Engineer: A tryptophan stands out on the strands of this site. Our target is a secreted Streptomyces protein: MGEGGGTRRRPVRAGAVLAAAGLLAVALPYPAGAAGDCPGHRVRTLHFATGSVRVHQHGRYLCAVTVPHGRGTGRTVTVGVQARGGRPVVATRHTARRAGPVTVYAGRRWVRVWGAVDRGSAASGWFRR

The starting minibinder is: MRDYTLLFDNGRVRVFEARDNRAARRKARRIARELGLDPVDLFPSSEGADDYDGDYRLPWIEA

Backbone model:
Amino acid sequence: MGEGGGTRRRPVRAGAVLAAAGLLAVALPYPAGAAGDCPGHRVRTLHFATGSVRVHQHGRYLCAVTVPHGRGTGRTVTVGVQARGGRPVVATRHTARRAGPVTVYAGRRWVRVWGAVDRGSAASGWFRR
Amino acid sequence: MRDYTLLFDNGRVRVFEARDNRAARRKARRIARELGLDPVDLFPSSEGADDYDGDYRLPWIEA
């Protein structure tokens, strides 16, 4: 009887990615927003009432971050990016100042990005760079 | 409980929790009905990449 349901065996989410910890310091105790920025140049910004999604391209990679407007707390923030045919890469944070960065290898494929802050949201639909 | 992401054809997005894929589909249908919007995709979004190994879309949502 008793089978430990898969409850919270992994408290660590994508936000605790060890690769980012290799930058150490990305795990800096303060909100080092700069450490959470996407590399490369901005290719698109999705605006919506509660925030924006910033989309950057670095080589053949596409990277996205969602940044809420204002200083609210207790907000749920999400960002996602997906190359067509591939796995979506998503980050969701429930009381955070941003979500992401999330990155996919895009190459020349169709991609989409999206983000949300509480009830506000935007999605790009599929587009090609 | 797992997070799911629901995308609509007008660019709207909802993130919500559900116990499993079946519950997420039920909740997604309810949200779509309440908003009067057409879903484009629904997928789990609470775990990192290590446990994902395939198509994240639920069949009833893919066109």

What surrounds that tryptophan?

Analyst: Target Trp114 lies among small strand residues, with Arg112 nearby. Binder Thr5, Leu7, Val13 and Phe43 all rest against it, while binder Asp41 forms a salt bridge with Arg112. The structures and outcomes here are all computed, and none is measured. Numbers above 63 belong to the target, and lower ones to the binder unless I say otherwise.

Engineer: The first trial puts leucine in place of Phe43 and glutamate in place of Arg57. What happens?

Analyst: It brings a large predicted gain and becomes the running best. On the third strand, Leu43 keeps phenylalanine's contacts with Pro88 and Trp114 and adds Val90, so it may fit this nonpolar patch better. The binder shifts, bringing Asp3 against Thr92 and His94 and letting Ser46 hydrogen-bond to Val90, backbone to backbone. Loop position 57 has no lasting contact either way, but the two effects cannot be separated.

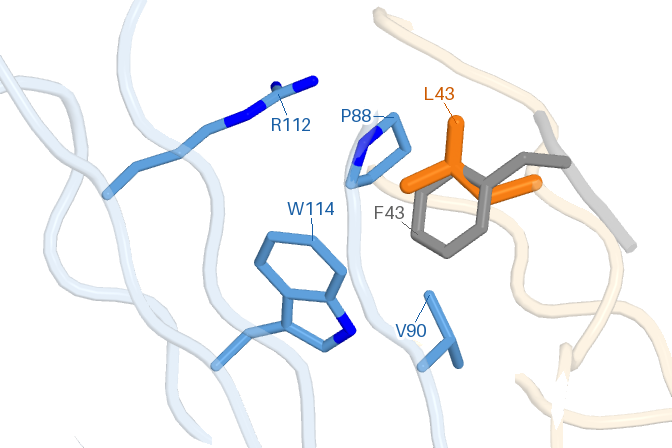
Leucine in place of Phe43 near Pro88, Val90 and Trp114, with the old side chain gray, the new orange and the target blue. Dashes in these pictures mark polar contacts in a single prediction; the description keeps to bonds found in a majority of the models.

Engineer: What about glutamate in place of Gly11 and glutamine in place of Tyr56?

Analyst: The predicted effect is strongly negative, with no reliable placement of the binder. Gly11, on the second strand, has a backbone hydrogen bond with Ala123 in the running best, and a side chain might disturb that pairing. Loop residue Tyr56 has no regular partner.

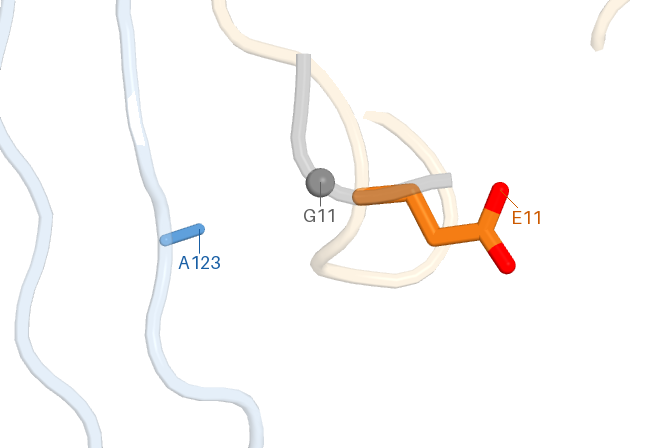
Glutamate in place of Gly11, beside Ala123.

Engineer: And leucine in place of Arg12, glycine in place of Ser45 and alanine in place of Asp51?

Analyst: That variant underperforms badly in silico, and its position is uncertain. Glycine removes the hydroxyl of Ser45, which hydrogen-bonds to Thr92, and may loosen the loop. Arg12 only grazes Ser121, and Asp51 has no stable contact.

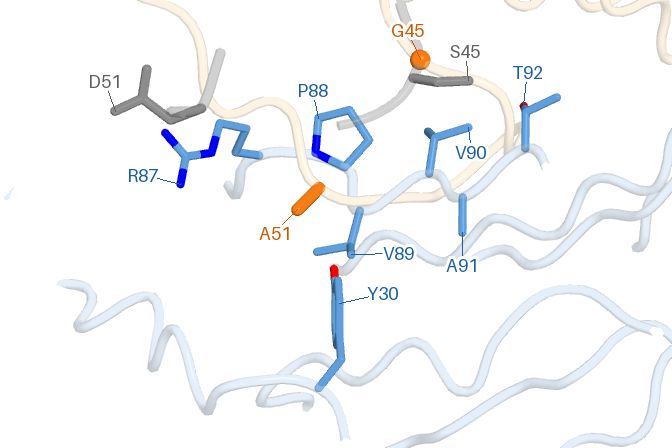
Glycine in place of Ser45 and alanine in place of Asp51, with Arg87, Val90 and Thr92.

Engineer: How do threonine in place of Leu7 and glutamate in place of Ile61 fare?

Analyst: They are predicted to impair binding severely, leaving no trustworthy complex. Smaller, polar threonine probably covers Trp114 less well than the first strand's Leu7. Ile61, in the second helix, lacks a target partner, though a charge there could upset the fold.

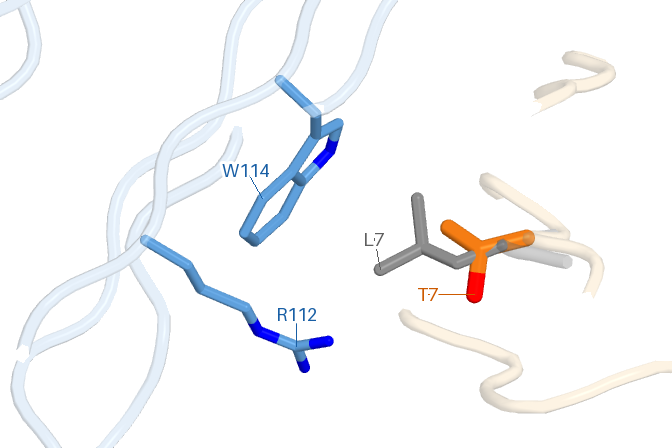
Threonine in place of Leu7, near Arg112 and Trp114.

Engineer: What of aspartate in place of Gly11, isoleucine in place of Leu43 and valine in place of Ala63?

Analyst: This is a poorer predicted binder. Asp11 touches Ala123 without the backbone bond, and Ile43, branched nearer its backbone, loses Val90. As the binder moves, Val13 leaves Ala116 and Arg14 loses its bond to the Arg119 backbone. Terminal position 63 stays unengaged.

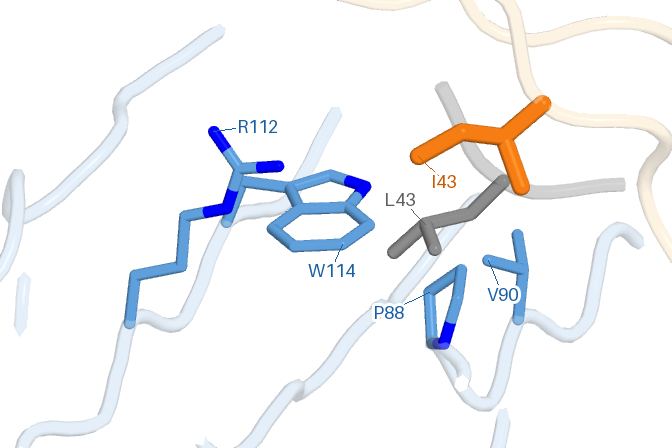
Isoleucine in place of Leu43, with Pro88, Val90 and Trp114.

Engineer: Suppose we have asparagine in place of Asp51 and glutamine in place of Tyr56?

Analyst: The predicted effect is neutral, so the running best stays. Asn51 brushes Thr103, Gln56 finds no partner, and a shift costs Ser46 a hydrogen bond to Val90. Since Gln56 is tolerated here, Glu11 is the likelier cause of the second trial's loss.

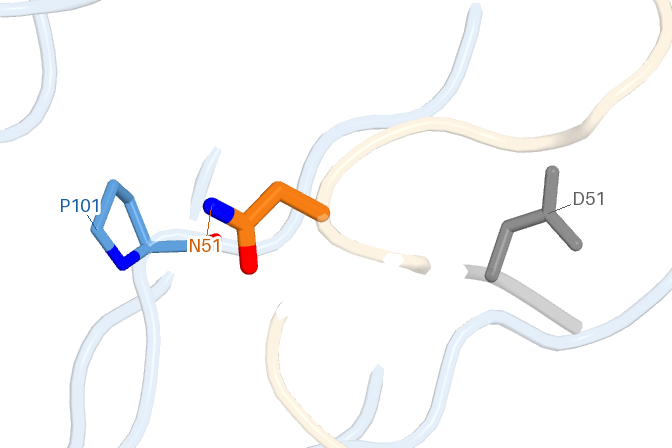
Asparagine in place of Asp51, with Pro101.

Engineer: Then glutamine in place of Gly11, glycine in place of Arg22 and asparagine in place of Asp55?

Analyst: A large predicted loss follows, with no dependable binding arrangement. The pairing with Ala123 may again suffer. Neither Arg22 nor Asp55 holds the target, but glycine could weaken the first helix.

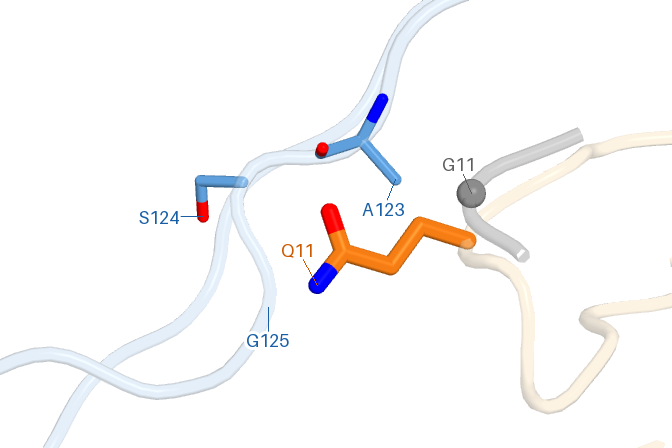
Glutamine in place of Gly11, near Ala123, Ser124 and Gly125.

Engineer: What comes of arginine in place of Glu17, aspartate in place of Ser45 and isoleucine in place of Asp50?

Analyst: This trial outperforms the running best by far in silico and replaces it. Asp45 keeps serine's hydrogen bond to Thr92, adds one to its backbone, and nestles against Ala91 and Thr92. Ile50 leans on Thr103, where aspartate had no hold. In the shifted complex, Ala49 and Asp51 form backbone bonds with Thr103, and Ser46 meets Val89. This loop anchoring seems to outweigh the lost bonds from Glu17 to His94, which arginine merely skims, and from Gly11 to Ala123. No single substitution can take the credit.

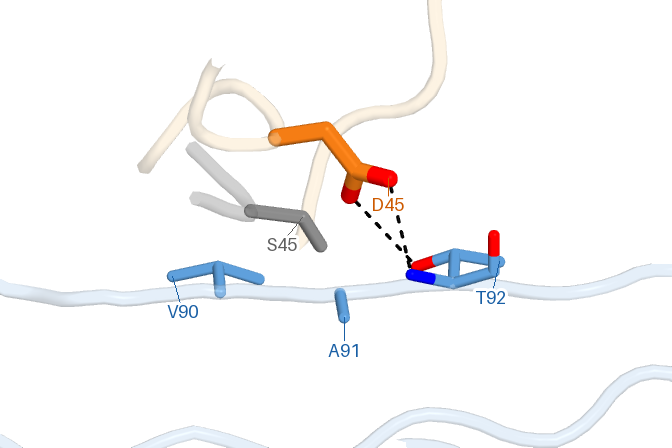
Aspartate in place of Ser45, with Val90, Ala91 and Thr92.

Engineer: From there, what about threonine in place of Asp3, alanine in place of Asp41 and tyrosine in place of Glu57?

Analyst: Predicted binding is greatly impaired, and the binder has no clear position. Alanine cannot keep the salt bridge to Arg112, and threonine may forfeit Asp3's hydrogen bond to His94. Glu57 has no firm contact to lose.

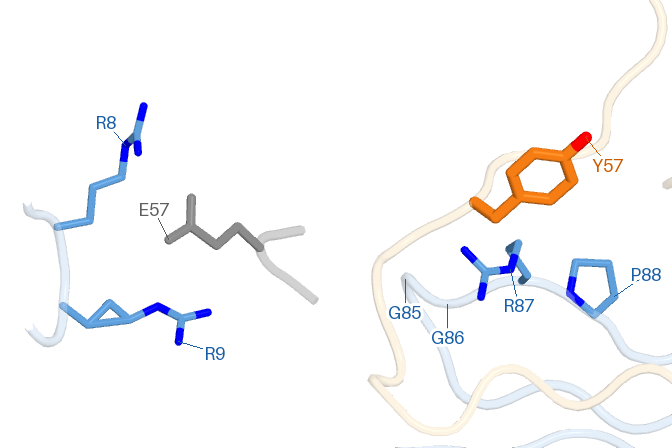
Tyrosine in place of Glu57, with Gly85, Arg87 and Pro88.

Engineer: And tryptophan in place of Thr5, asparagine in place of Val13 and tyrosine in place of Leu58?

Analyst: The result is a far poorer predicted binder whose placement is unresolved. Val13 sits against Trp114, Ala116 and Ser121, where a polar amide probably fits poorly. Thr5 lightly touches Thr78, Val90, Thr92 and Trp114, so tryptophan might crowd them. Helical Leu58 has no consistent target contact.

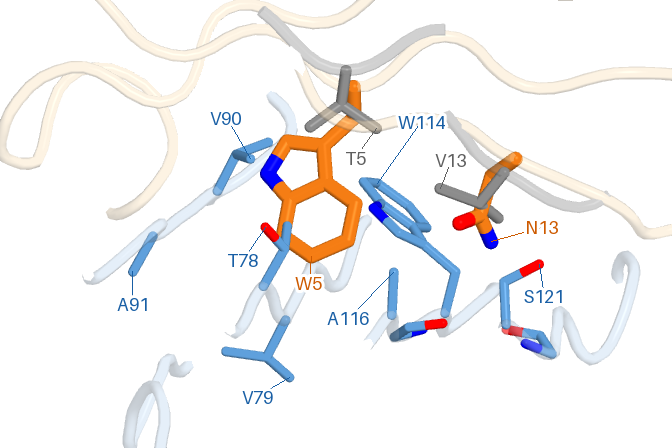
Asparagine in place of Val13 and tryptophan in place of Thr5, around Thr78, Trp114 and Ala116.

Engineer: How about glutamate in place of Asp3 and glycine in place of Leu7?

Analyst: The predicted loss is large, and no convincing complex emerges. Glycine removes the side chain covering Trp114, while glutamate lengthens the acid that meets Thr92 and His94. Either could matter.

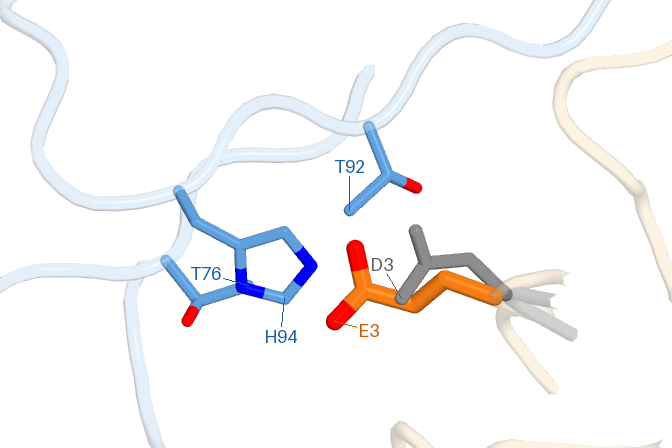
Glutamate in place of Asp3, near Thr76, Thr92 and His94.

Engineer: What do proline in place of Gly11 and valine in place of Ala49 do?

Analyst: Their predicted effect is sharply negative. Pro11 makes a backbone bond with Ala123, which glycine now only grazes. Val49, however, loses the backbone bond to Thr103 and just brushes Val89, suggesting that the loop's anchoring matters more.

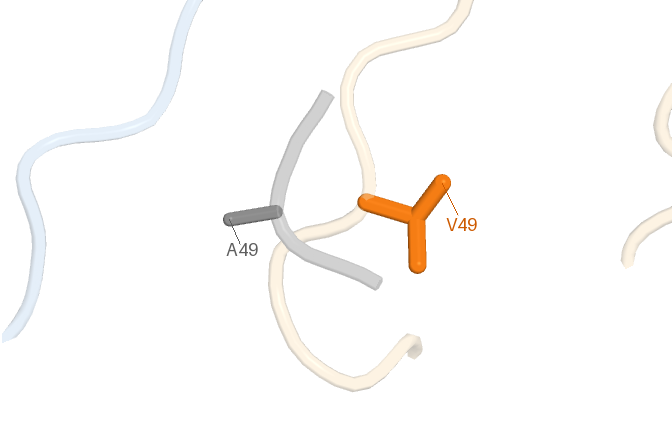
Valine in place of Ala49, with no target residue close enough to draw.

Engineer: And asparagine in place of Arg12, leucine in place of Val15 and threonine in place of Arg17?

Analyst: These second-strand substitutions underperform in silico. The binder shifts, and Leu15 adds Thr76 and Ala116 to valine's contact with Thr78. Asn12 still skims Ser121, while Thr17 loses a faint touch on His94. The contacts do not explain the drop.

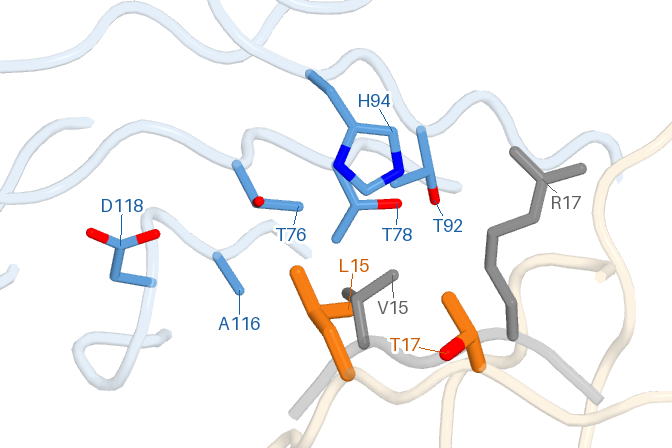
Leucine in place of Val15 and threonine in place of Arg17, with Thr76, Thr78, His94 and Ala116.

Engineer: What about tyrosine in place of Val13, valine in place of Leu43 and threonine in place of Asp53?

Analyst: They give a steep predicted loss and no credible docking. Tyrosine may be too large beside Trp114, and valine too short to span Pro88, Val90 and Trp114. Threonine also removes a negative charge lying loosely near Arg87 and Arg109.

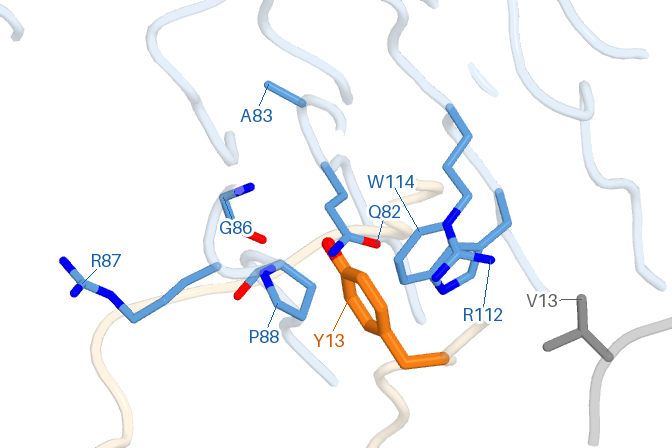
Tyrosine in place of Val13, with Pro88, Arg112 and Trp114.

Engineer: And histidine in place of Val13 with isoleucine in place of Glu57?

Analyst: This too is a much poorer predicted binder, with an uncertain position. Glu57 has no fixed partner, so suspicion falls on position 13. Asparagine, tyrosine and histidine there all accompany losses, suggesting that the spot beside Trp114 and Ala116 prefers something compact and nonpolar.

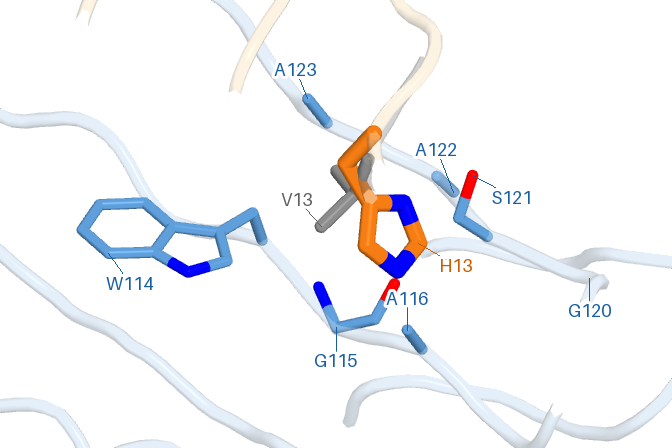
Histidine in place of Val13, near Trp114, Ala116 and Ser121.

Engineer: What happens with phenylalanine in place of Gly11 and lysine in place of Val15?

Analyst: The pair is predicted to impair binding heavily, and the complex is ill-defined. Lysine brings a charge where valine rests on Thr78, and phenylalanine adds bulk near Ser121, Ala122 and Ala123. Every Gly11 replacement accompanies a loss, perhaps because the backbone needs glycine's flexibility, though none is tried alone.

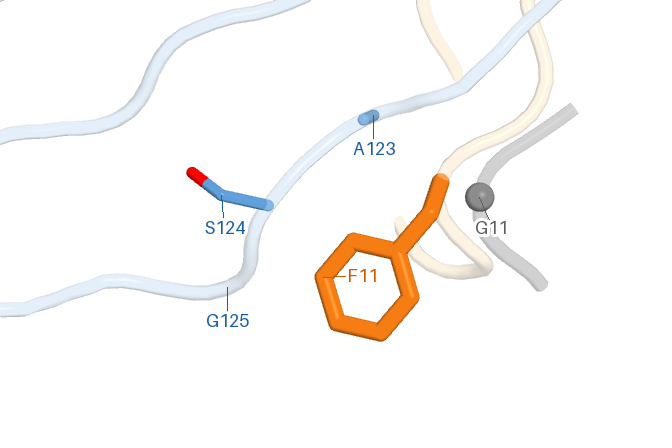
Phenylalanine in place of Gly11, beside Ala123, Ser124 and Gly125.

Engineer: And glutamate in place of Asp3 with phenylalanine in place of Ile61?

Analyst: The variant falls far short in silico. Yet Glu3 still lies against Thr92 and His94 and keeps the hydrogen bond to His94, while position 61 stays unengaged. The contacts leave this loss unexplained.

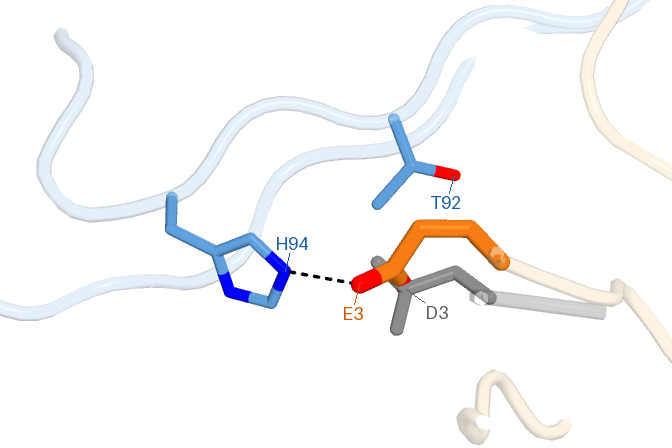
Glutamate in place of Asp3, with Thr92 and His94.

Engineer: Which design comes out best overall?

Analyst: The eighth trial's, a far better predicted binder than the start, with a confidently modelled interface. It carries Arg17, Leu43, Asp45, Ile50 and Glu57: MRDYTLLFDNGRVRVFRARDNRAARRKARRIARELGLDPVDLLPDSEGAIDYDGDYELPWIEA

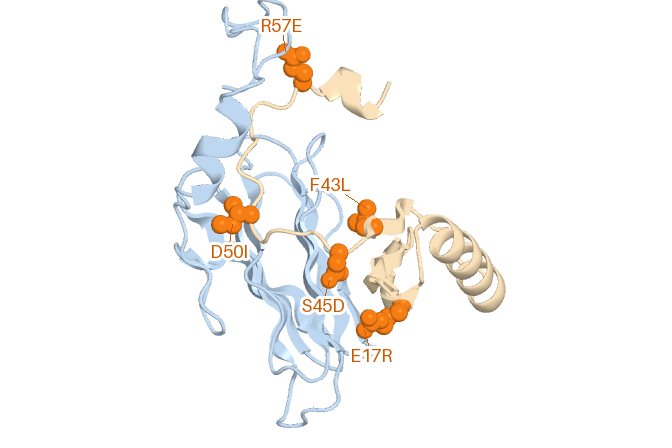
The final complex, with the target pale blue, the binder pale orange and side chains differing from the start as orange spheres.

Engineer: So what does this target want from a binder?

Analyst: The predictions favor aliphatic side chains around Trp114: Leu7, compact Val13, and Leu43 reaching Pro88 and Val90, with Val15 on neighbouring Thr78. They favor aspartates around that patch, with Asp3 at His94, Asp41 at Arg112, Asp45 at Thr92 and Asp51 at Arg87.

They also favor a loop anchored through backbone bonds, Ser46 to Val90, Ala49 to Thr103, and Asp51 to Thr103 and Tyr105. Ile50 rests on Thr103, and Tyr52 on the target's Leu28 and Pro29.

With the caution that substitutions always come in groups, the predictions argue against replacing Gly11, shrinking Leu7, placing polar or bulky residues at 13, using isoleucine or valine at 43, or disturbing the loop's hold on Thr103.